# A helical minibinder on a nucleotidyltransferase domain, swap by swap

The target is a bacterial polymerase beta-type nucleotidyltransferase domain, a family whose members typically use clustered acidic residues to hold catalytic metal ions.

Target sequence: MRKLIVQAAAALRAAGAREVYVFGSAASGTTREDSDVDLAVSGLPPQVFFKAMGEAGDILRRPVDLIDLDEENPFTQYLKEEGELQRVE

The site has two characters. One is greasy: F49, F50 and M53 on one helical stretch, P74, F75 and Y78 on another. The other is acidic: D38, D65 and D68 on strands, E71 in a loop and E82 on a helix. P46, I67 and N73 fill in between.

The binder is a 91-residue helical minibinder. Its helix 1 does most of the touching, and helix 3 adds a second, smaller patch.

Starting binder sequence: SEKEIFKLFKKFLRLLKKARYAARAGGADELADVIKEMEDVIKKMKEINADLKRAAEEGKEPNKYDEKLIKRAEKFIEWMEKELEKLIASQ

Predicted structure:
């Protein structure tokens, strides 16, 4: 799982993302076989958001919930303040 | 319930992005469909939050976890309603 997350992060960077993070069950190592993978990005051009999310999901062979950290909303605020964001190199 | 509230809010964020794309493309039918889905997400979160409030009132002991989650859901609902209102007004 972790090696695929690193590959998905590389694809997100290739699409323009500056920073890529994993959070939720994938970050804590409690991912179930059918669980979505939670990823967060900064710097990703808005025009490619859905394409990039799909490409990450193809690599991981499971659904990806992609969060745009450049957007201001209560969930991104929660992630920055209380979330356990793990940077993916 | 926290996972479900987060899942619904994340779905709303994706729907909001789709709505903005559809609005820019002039896809009125697609935009209307997305708005209906956004309304349904808000409705579902309100239903979950109402259930949480009822459970807290029927509980034998105060539960700080339920209170925190209820407040978070209220903040999410308020934000979603404001964003949906802005989207509709911009059409």
């Amino acid at each position: 799982m972790r090696k695929l997350i690193v590959q998905a992060a590389a694809a997100l960077r290739a699409a323009g993302a500056r920073e890529v993070y994993v959070f939720g069950s994938a970050a804590s190592g409690t991912t179930r076989e059918d669980s979505d993978v939670d990823l967060a990005v900064s710097g990703l051009p808005p025009q490619v958001f859905f394409k990039a999310m799909g490409e990450a999901g193809d690599i991981l062979r499971r659904p990806v919930d992609l969060i745009d950290l450049d957007e201001e909303n209560p969930f991104t605020q929660y992630l920055k303040e209380e979330g356990e964001l793990q940077r993916v190199e | 319930s926290e996972k479900e509230i987060f899942k619904l809010f994340k779905k709303f964020l994706r729907l909001l992005k789709k709505a903005r794309y559809a609005a820019r493309a002039g896809g009125a039918d697609e935009l209307a469909d997305v708005i209906k889905e956004m309304e349904d997400v808000i409705k579902k979160m309100k239903e979950i939050n109402a259930d949480l409030k009822r459970a807290a009132e029927e509980g034998k002991e105060p539960n700080k976890y339920d209170e925190k989650l209820i407040k978070r859901a209220e903040k999410f609902i308020e934000w979603m309603e404001k964003e949906l209102e802005k989207l509709i007004a911009s059409q």

Everything below, structures and outcomes alike, is a model's prediction; nothing here was measured at the bench. Each step is compared with the incumbent, the best design so far, which at first is the starting design.

## F6L + K17S + K75E

On helix 1, F6 packs against target F75 and Y78, while K17 lies on F49 and F50 and salt-bridges D68 and E71. K75, on helix 3, only grazes P74.

The way I see it, F6L + K17S + K75E is a heavy predicted loss for binding, and the starting design stays the incumbent. L6 still reaches F75 and Y78, but S17 keeps only a faint touch on F50. K18 and Y21 also lose their contacts. The likely reason is that serine is too short and uncharged to replace lysine beside two acids.

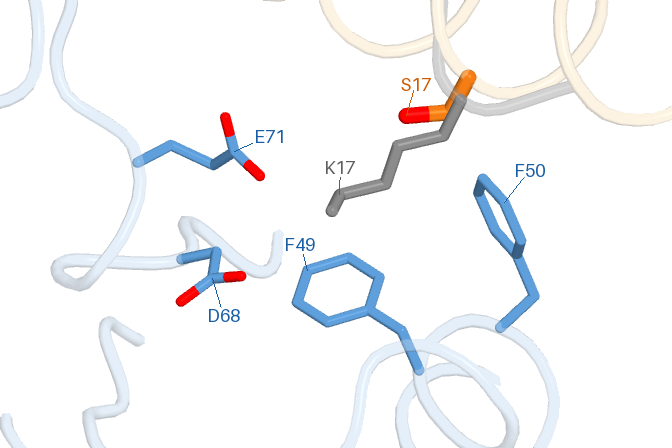
Close-up of K17S, with the old side chain in gray, the new one in orange and target residues F49, F50, D68 and E71 in blue. Each close-up shows one of several predicted models, with close polar atoms joined by dashes; the text counts only contacts that most of the models share.

## L13F + Y21R

Both sit on helix 1. L13 packs on N73; Y21 packs on F50 and its side chain hydrogen-bonds to the backbone of P46.

The L13F + Y21R variant of this binder is predicted to be much weaker than the incumbent, which is kept. F13 shifts to E71, R21 holds F50 but loses the P46 bond, and F9 lets go of P74. Binder R20 gains a salt bridge to E71, evidently not enough to compensate. Perhaps the larger ring at 13 disturbs its neighbors, though the pair can't be separated.

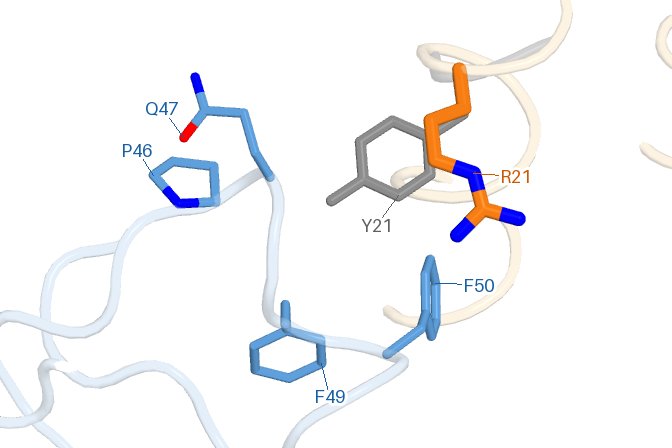
Close-up of Y21R beside target residues P46, Q47, F49 and F50.

## F6P + K18M + K68S

F6 again covers F75 and Y78. K18, on helix 1, packs on F50, and K68, on helix 3, salt-bridges E82.

F6P + K18M + K68S weakens predicted binding to the target, a plain loss, so the incumbent holds. P6 just brushes F75, M18 still covers F50, and S68 has no steady partner. Proline is smaller than phenylalanine and fits poorly inside helices, which probably hurts, as may the missing charge at 68.

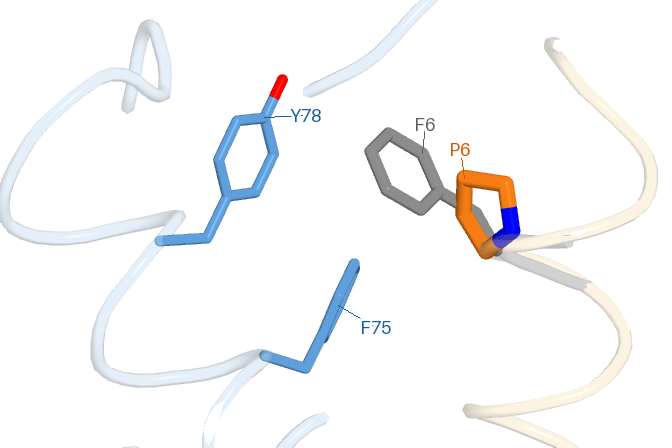
Close-up of F6P beside target residues F75 and Y78.

## F6Y + R14I

F6 has the same two aromatic neighbors. R14, mid-helix 1, packs on M53 and salt-bridges D65.

Due to F6Y + R14I, the modelled interaction is undermined, clearly though not drastically, and the design isn't carried forward. Y6 keeps both F75 and Y78. I14 gains grease, touching F49, F50 and M53, but has no charge for D65. My inference is that the extra packing doesn't pay for the lost salt bridge.

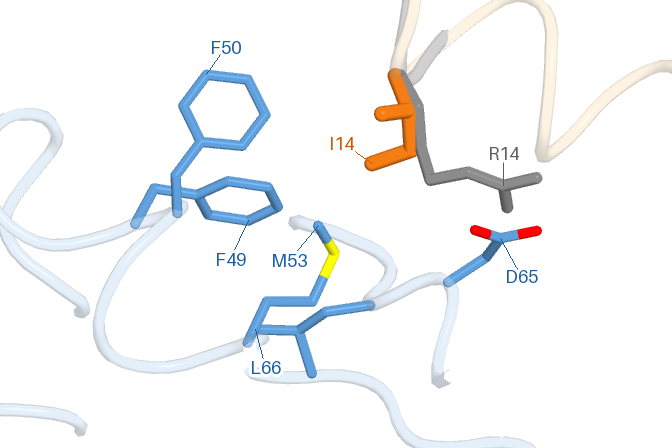
Close-up of R14I beside target residues F49, F50, M53, D65 and L66.

## L13Q + R14V

Here the swaps are adjacent on helix 1: L13, which packs on N73, and R14, which covers M53 and pairs with D65.

In the L13Q + R14V variant, the predicted bond with the target is far weaker than in the incumbent, which remains in place. Q13 makes only light contact with E71 and N73, V14 packs on F50 alone, and F9 loses P74. Again an uncharged residue leaves D65 unanswered, a probable part of the cost.

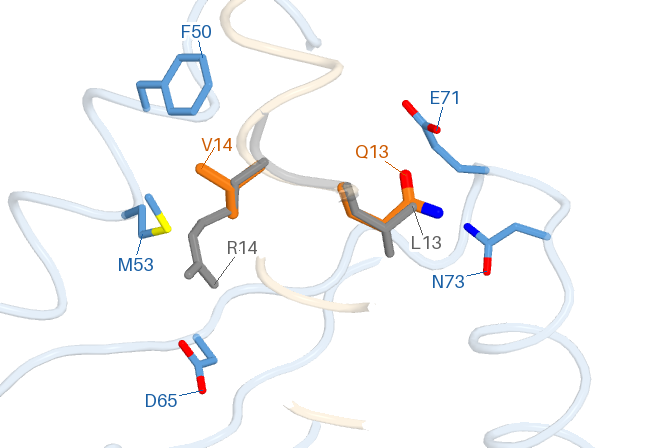
Close-up of L13Q and R14V beside target residues F50, M53, D65, E71 and N73.

## F6V + K18L + R72K

F6 packs on F75 and Y78, and K18 on F50. R72, on helix 3, lies against Y78 and salt-bridges E82.

In the event of F6V + K18L + R72K, predicted affinity for the target will probably drop sharply; the incumbent is unchanged. V6 reaches F75 but not Y78, L18 stays on F50, and K72 finds no steady contact despite keeping its positive charge. Valine's smaller size likely explains the shrunken patch at 6.

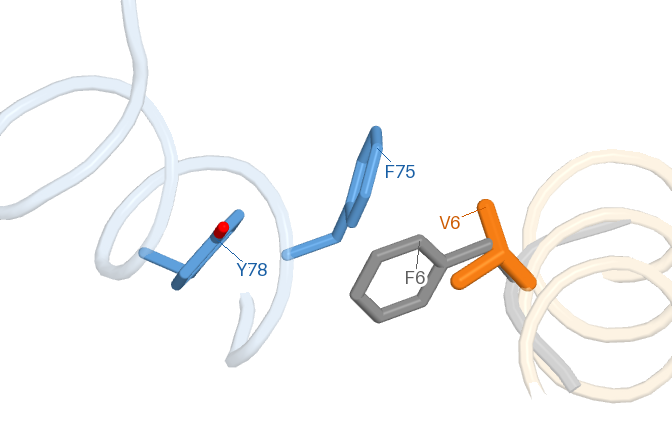
Close-up of F6V beside target residues F75 and Y78.

## F9L + Y21T + K68Y

F9, on helix 1, packs on N73, P74 and F75. Y21 holds F50 and the P46 backbone, and K68 holds E82.

The way I see it, F9L + Y21T + K68Y is a large predicted loss for binding, and it is set aside. L9 keeps only F75, T21 scarcely meets F50, and Y68 trades the salt bridge for a hydrogen bond to E82. L13 picks up F75 while F76 drops it. Threonine is probably too small for the job at 21, but three swaps share the blame.

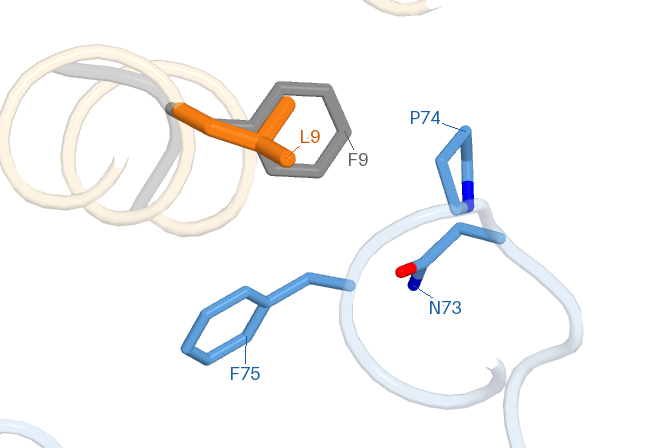
Close-up of F9L beside target residues N73, P74 and F75.

## F6L + R14K

F6 sits on F75 and Y78; R14 sits on M53 and pairs with D65.

The F6L + R14K variant of this binder is, by prediction, far weaker than the incumbent, which stands. Yet L6 and K14 reproduce the old contacts, salt bridge included, and the only listed loss is F9's touch on N73. The contacts don't explain a drop this large. Losing the aromatic ring at 6 is one suspect.

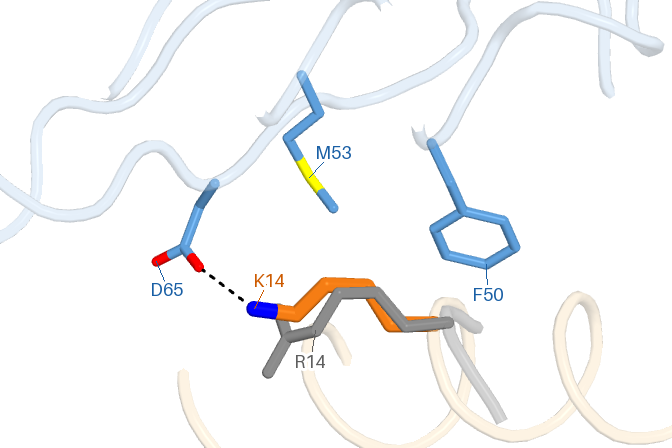
Close-up of R14K beside target residues F50, M53 and D65.

## F9W + K17I

F9 packs on N73, P74 and F75. K17 covers F49 and F50 and salt-bridges D68 and E71.

F9W + K17I severely weakens predicted binding to the target, so the incumbent carries on. The model doesn't settle on a reliable placement, so the new contacts can't be read. Isoleucine can't offer a charge to D68 and E71, which is a reasonable suspicion, not a demonstration.

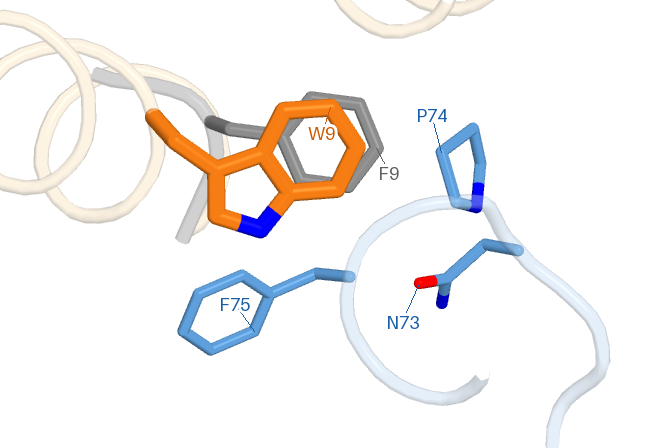
Close-up of F9W beside target residues N73, P74 and F75.

## F6L + K18R

F6 packs on F75 and Y78, K18 on F50.

Due to F6L + K18R, the predicted interaction is badly undermined, and the starting design is still the one to beat. Both new residues keep the old partners; F9 loses N73. The contacts again say little about why. Leucine does lack phenylalanine's aromatic face, which may matter next to F75 and Y78.

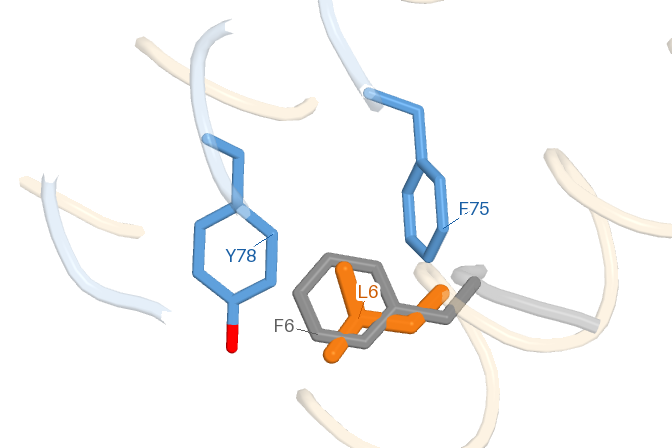
Close-up of F6L beside target residues F75 and Y78.

## F6Y + K10E

F6 is in its aromatic pocket. K10, on helix 1, salt-bridges D38 and D65 and packs on D65, I67 and F75.

In the F6Y + K10E variant, the predicted bond with the target is much weaker than in the incumbent, which is retained. Y6 even adds a hydrogen bond to Y78, but E10 now sits near D38 and D65 with the same negative charge. Binder K7 moves in to pair with D36, D38 and D65, while K18 and Y21 lose contacts. Charge repulsion is the likely culprit.

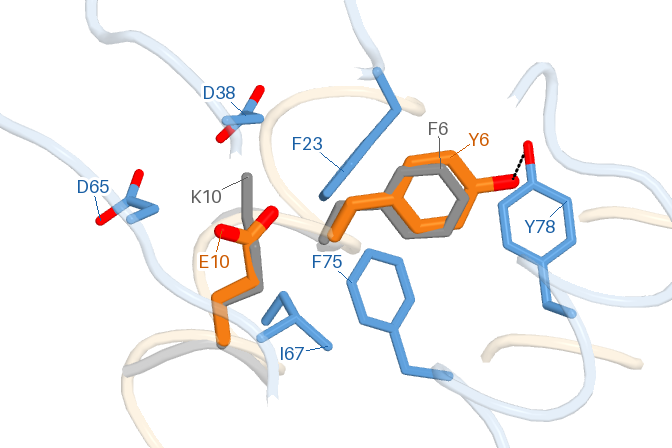
Close-up of F6Y and K10E beside target residues F23, D38, D65, I67, F75 and Y78.

## R14H + K18G + R72A

R14 pairs with D65 over M53, K18 covers F50, and R72 lies on Y78 and pairs with E82.

In the event of R14H + K18G + R72A, predicted affinity for the target will probably fall a long way, and the incumbent isn't replaced. H14 packs on F49, M53 and D65 and bonds to the backbone of L66. G18 hardly meets F50, A72 meets nothing steadily, and K68 loses E82. Glycine and alanine probably leave too little side chain to work with.

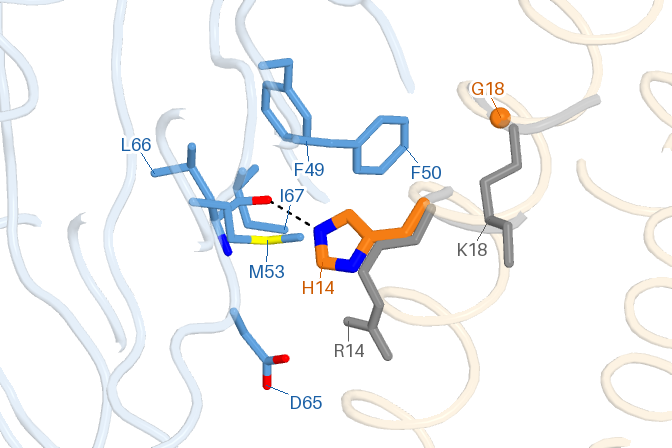
Close-up of R14H and K18G beside target residues F49, F50, M53, D65, L66 and I67.

## R14K + K17R + Y21M

All three are on helix 1. R14 holds M53 and D65, K17 holds F49, F50, D68 and E71, and Y21 packs on F50 and bonds to the P46 backbone.

The way I see it, R14K + K17R + Y21M is a predicted gain for binding, and this design becomes the new incumbent. K14 and R17 keep every listed partner of the residues they replace. M21 stays on F50 and gives up the P46 bond. Preserving both positive charges plausibly helps, with flexible, greasy methionine suiting F50, but no single swap can claim the credit.

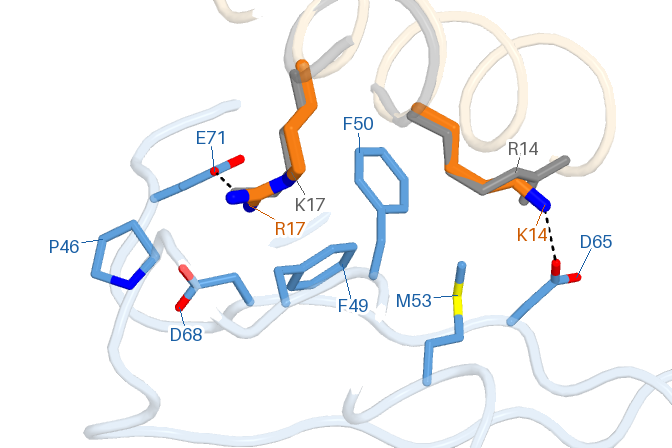
Close-up of R14K and K17R beside target residues P46, F49, F50, M53, D65, D68 and E71.

## K11L + R72A

K11, on helix 1, has no steady target contact. R72 packs on Y78 and salt-bridges E82.

The K11L + R72A variant of this binder is predicted to be far weaker than the incumbent, so the K14/R17/M21 design stays. L11 remains without a contact, and A72 loses both of R72's. The natural inference is that removing the long, charged side chain at 72 is costly, though an indirect effect of K11L isn't excluded.

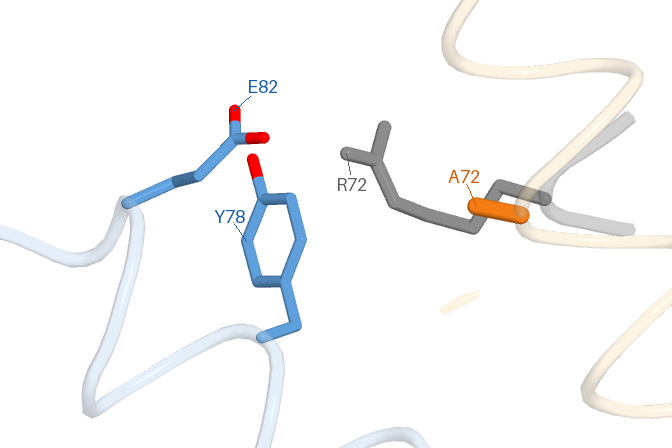
Close-up of R72A beside target residues Y78 and E82.

## F9I + Y65A

F9 packs on N73, P74 and F75. Y65, on helix 3, has no steady target contact.

F9I + Y65A strengthens predicted binding to the target, and the design becomes the new incumbent. I9 keeps only F75, A65 still touches nothing, and L13 gains F75. A smaller side chain at 9 may make room for L13, but fewer direct contacts at 9 don't obviously explain a gain, and Y65A may contribute.

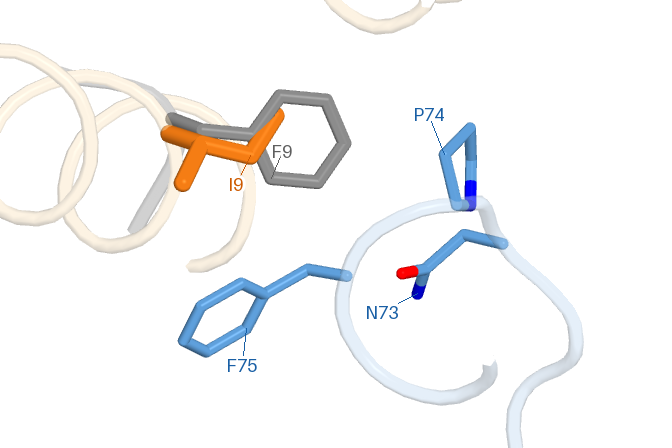
Close-up of F9I beside target residues N73, P74 and F75.

## K10E + R17E + R72K

K10 pairs with D38 and D65, R17 with D68 and E71, and R72 with E82.

Due to K10E + R17E + R72K, the predicted interaction is severely undermined, and the I9/A65 design remains the incumbent. No dependable placement emerges, so contacts can't be compared. Two positive charges facing acids have become negative, and repulsion is the probable cause.

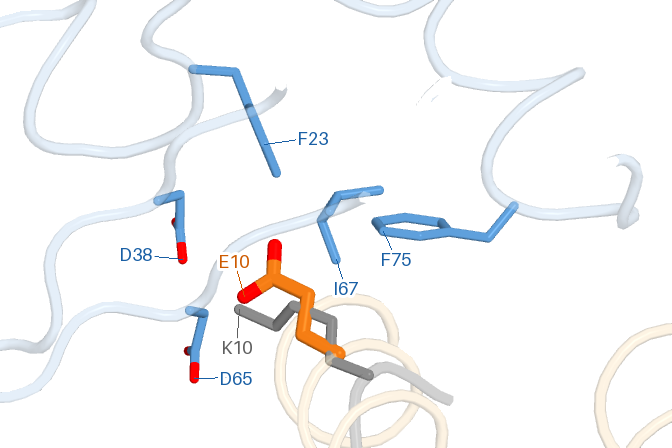
Close-up of K10E beside target residues F23, D38, D65, I67 and F75.

## R17K + W79Y

R17 covers F49 and F50 and pairs with D68 and E71. W79, on helix 3, packs on N73 and P74.

In the R17K + W79Y variant, the predicted bond with the target is weaker than in the incumbent, which is kept. Both replacements retain the old partners, so the contacts don't explain the loss. Tyrosine's smaller aromatic surface may cost something.

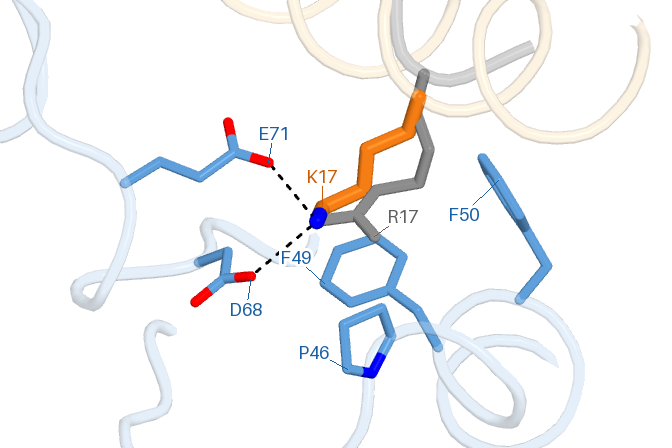
Close-up of R17K beside target residues P46, F49, F50, D68 and E71.

## D33S + R72L

D33, on helix 2, has no steady target contact; R72 lies on Y78 and pairs with E82.

In the event of D33S + R72L, predicted affinity for the target will probably decrease, and the incumbent stays. S33 is equally idle. L72 packs on P74, F75 and Y78, and K75 gains P74, but K10 loses F75 and L13 loses N73 and F75. Leucine also can't answer E82's charge, a likely cost.

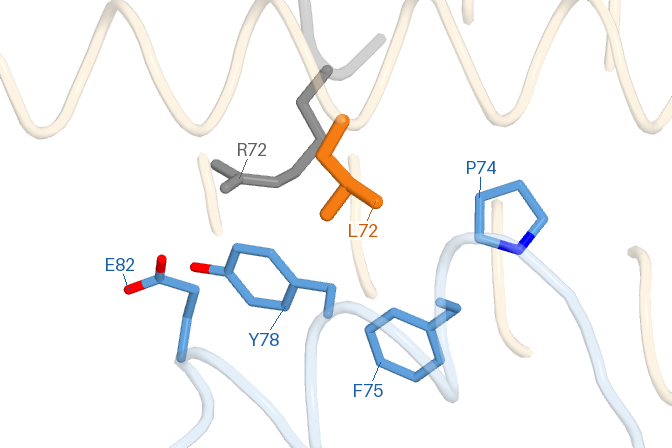
Close-up of R72L in the D33S + R72L variant, beside target residues P74, F75, Y78 and E82.

## E37Q + R72L

E37 is another helix 2 residue without a steady target contact, and R72 has the same role as before.

The way I see it, E37Q + R72L is a predicted loss for binding, and the incumbent is kept. Q37 stays idle. L72 again gains P74 and F75 beside Y78, while K10 loses I67 and F75 and L13 loses N73. With a different partner swap, the same trade of charge for grease again looks unfavorable.

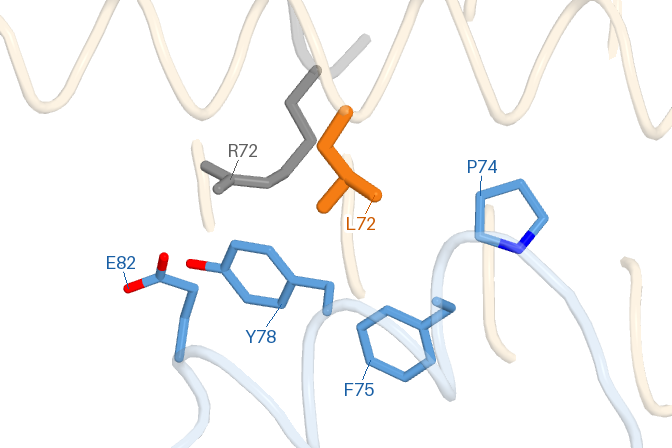
Close-up of R72L in the E37Q + R72L variant, beside target residues P74, F75, Y78 and E82.

## The design left standing

The overall best is the F9I + Y65A design, built on R14K + K17R + Y21M. It is predicted to bind better than the starting design, with a confidently modelled interface.

Final binder sequence: SEKEIFKLIKKFLKLLRKARMAARAGGADELADVIKEMEDVIKKMKEINADLKRAAEEGKEPNKADEKLIKRAEKFIEWMEKELEKLIASQ

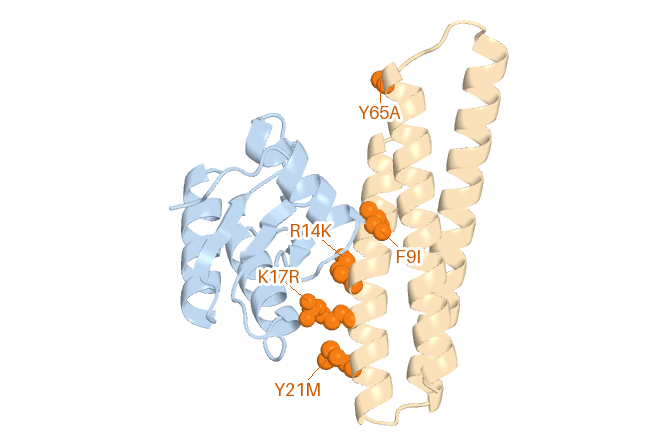
The whole final complex, with the target in pale blue, the binder in pale orange and the side chains that differ from the start as orange spheres.

## What this target wants from a binder

The predictions favor positive charge facing the acids. Keep lysine at 10 for D38 and D65; both variants with glutamate there fall far behind. At 14, lysine or arginine can reach D65, and the isoleucine, valine and histidine variants all lose. At 17, lysine or arginine suits D68 and E71, while serine, isoleucine and glutamate appear only in losing designs. At 72, arginine looks hard to replace: lysine, alanine and leucine all turn up in losses, and added grease doesn't rescue leucine. Lysine at 68 is a sensible partner for E82, on thinner evidence.

For the greasy patches, they favor phenylalanine at 6 against F75 and Y78; leucine, valine, tyrosine and proline all sit in losing combinations. Position 9 accepts isoleucine, so a big ring isn't essential there. Leucine at 13 and tryptophan at 79 are best left alone, and methionine at 21 fits against F50. Lysine at 18 is the safe choice, though its replacements were never tried alone.

Avoid negative charge near the acids, and don't trade a salt bridge for grease by default. Every step combined swaps, so treat these as well-founded leads, not isolated effects. Similar contacts can still come with quite different predicted outcomes.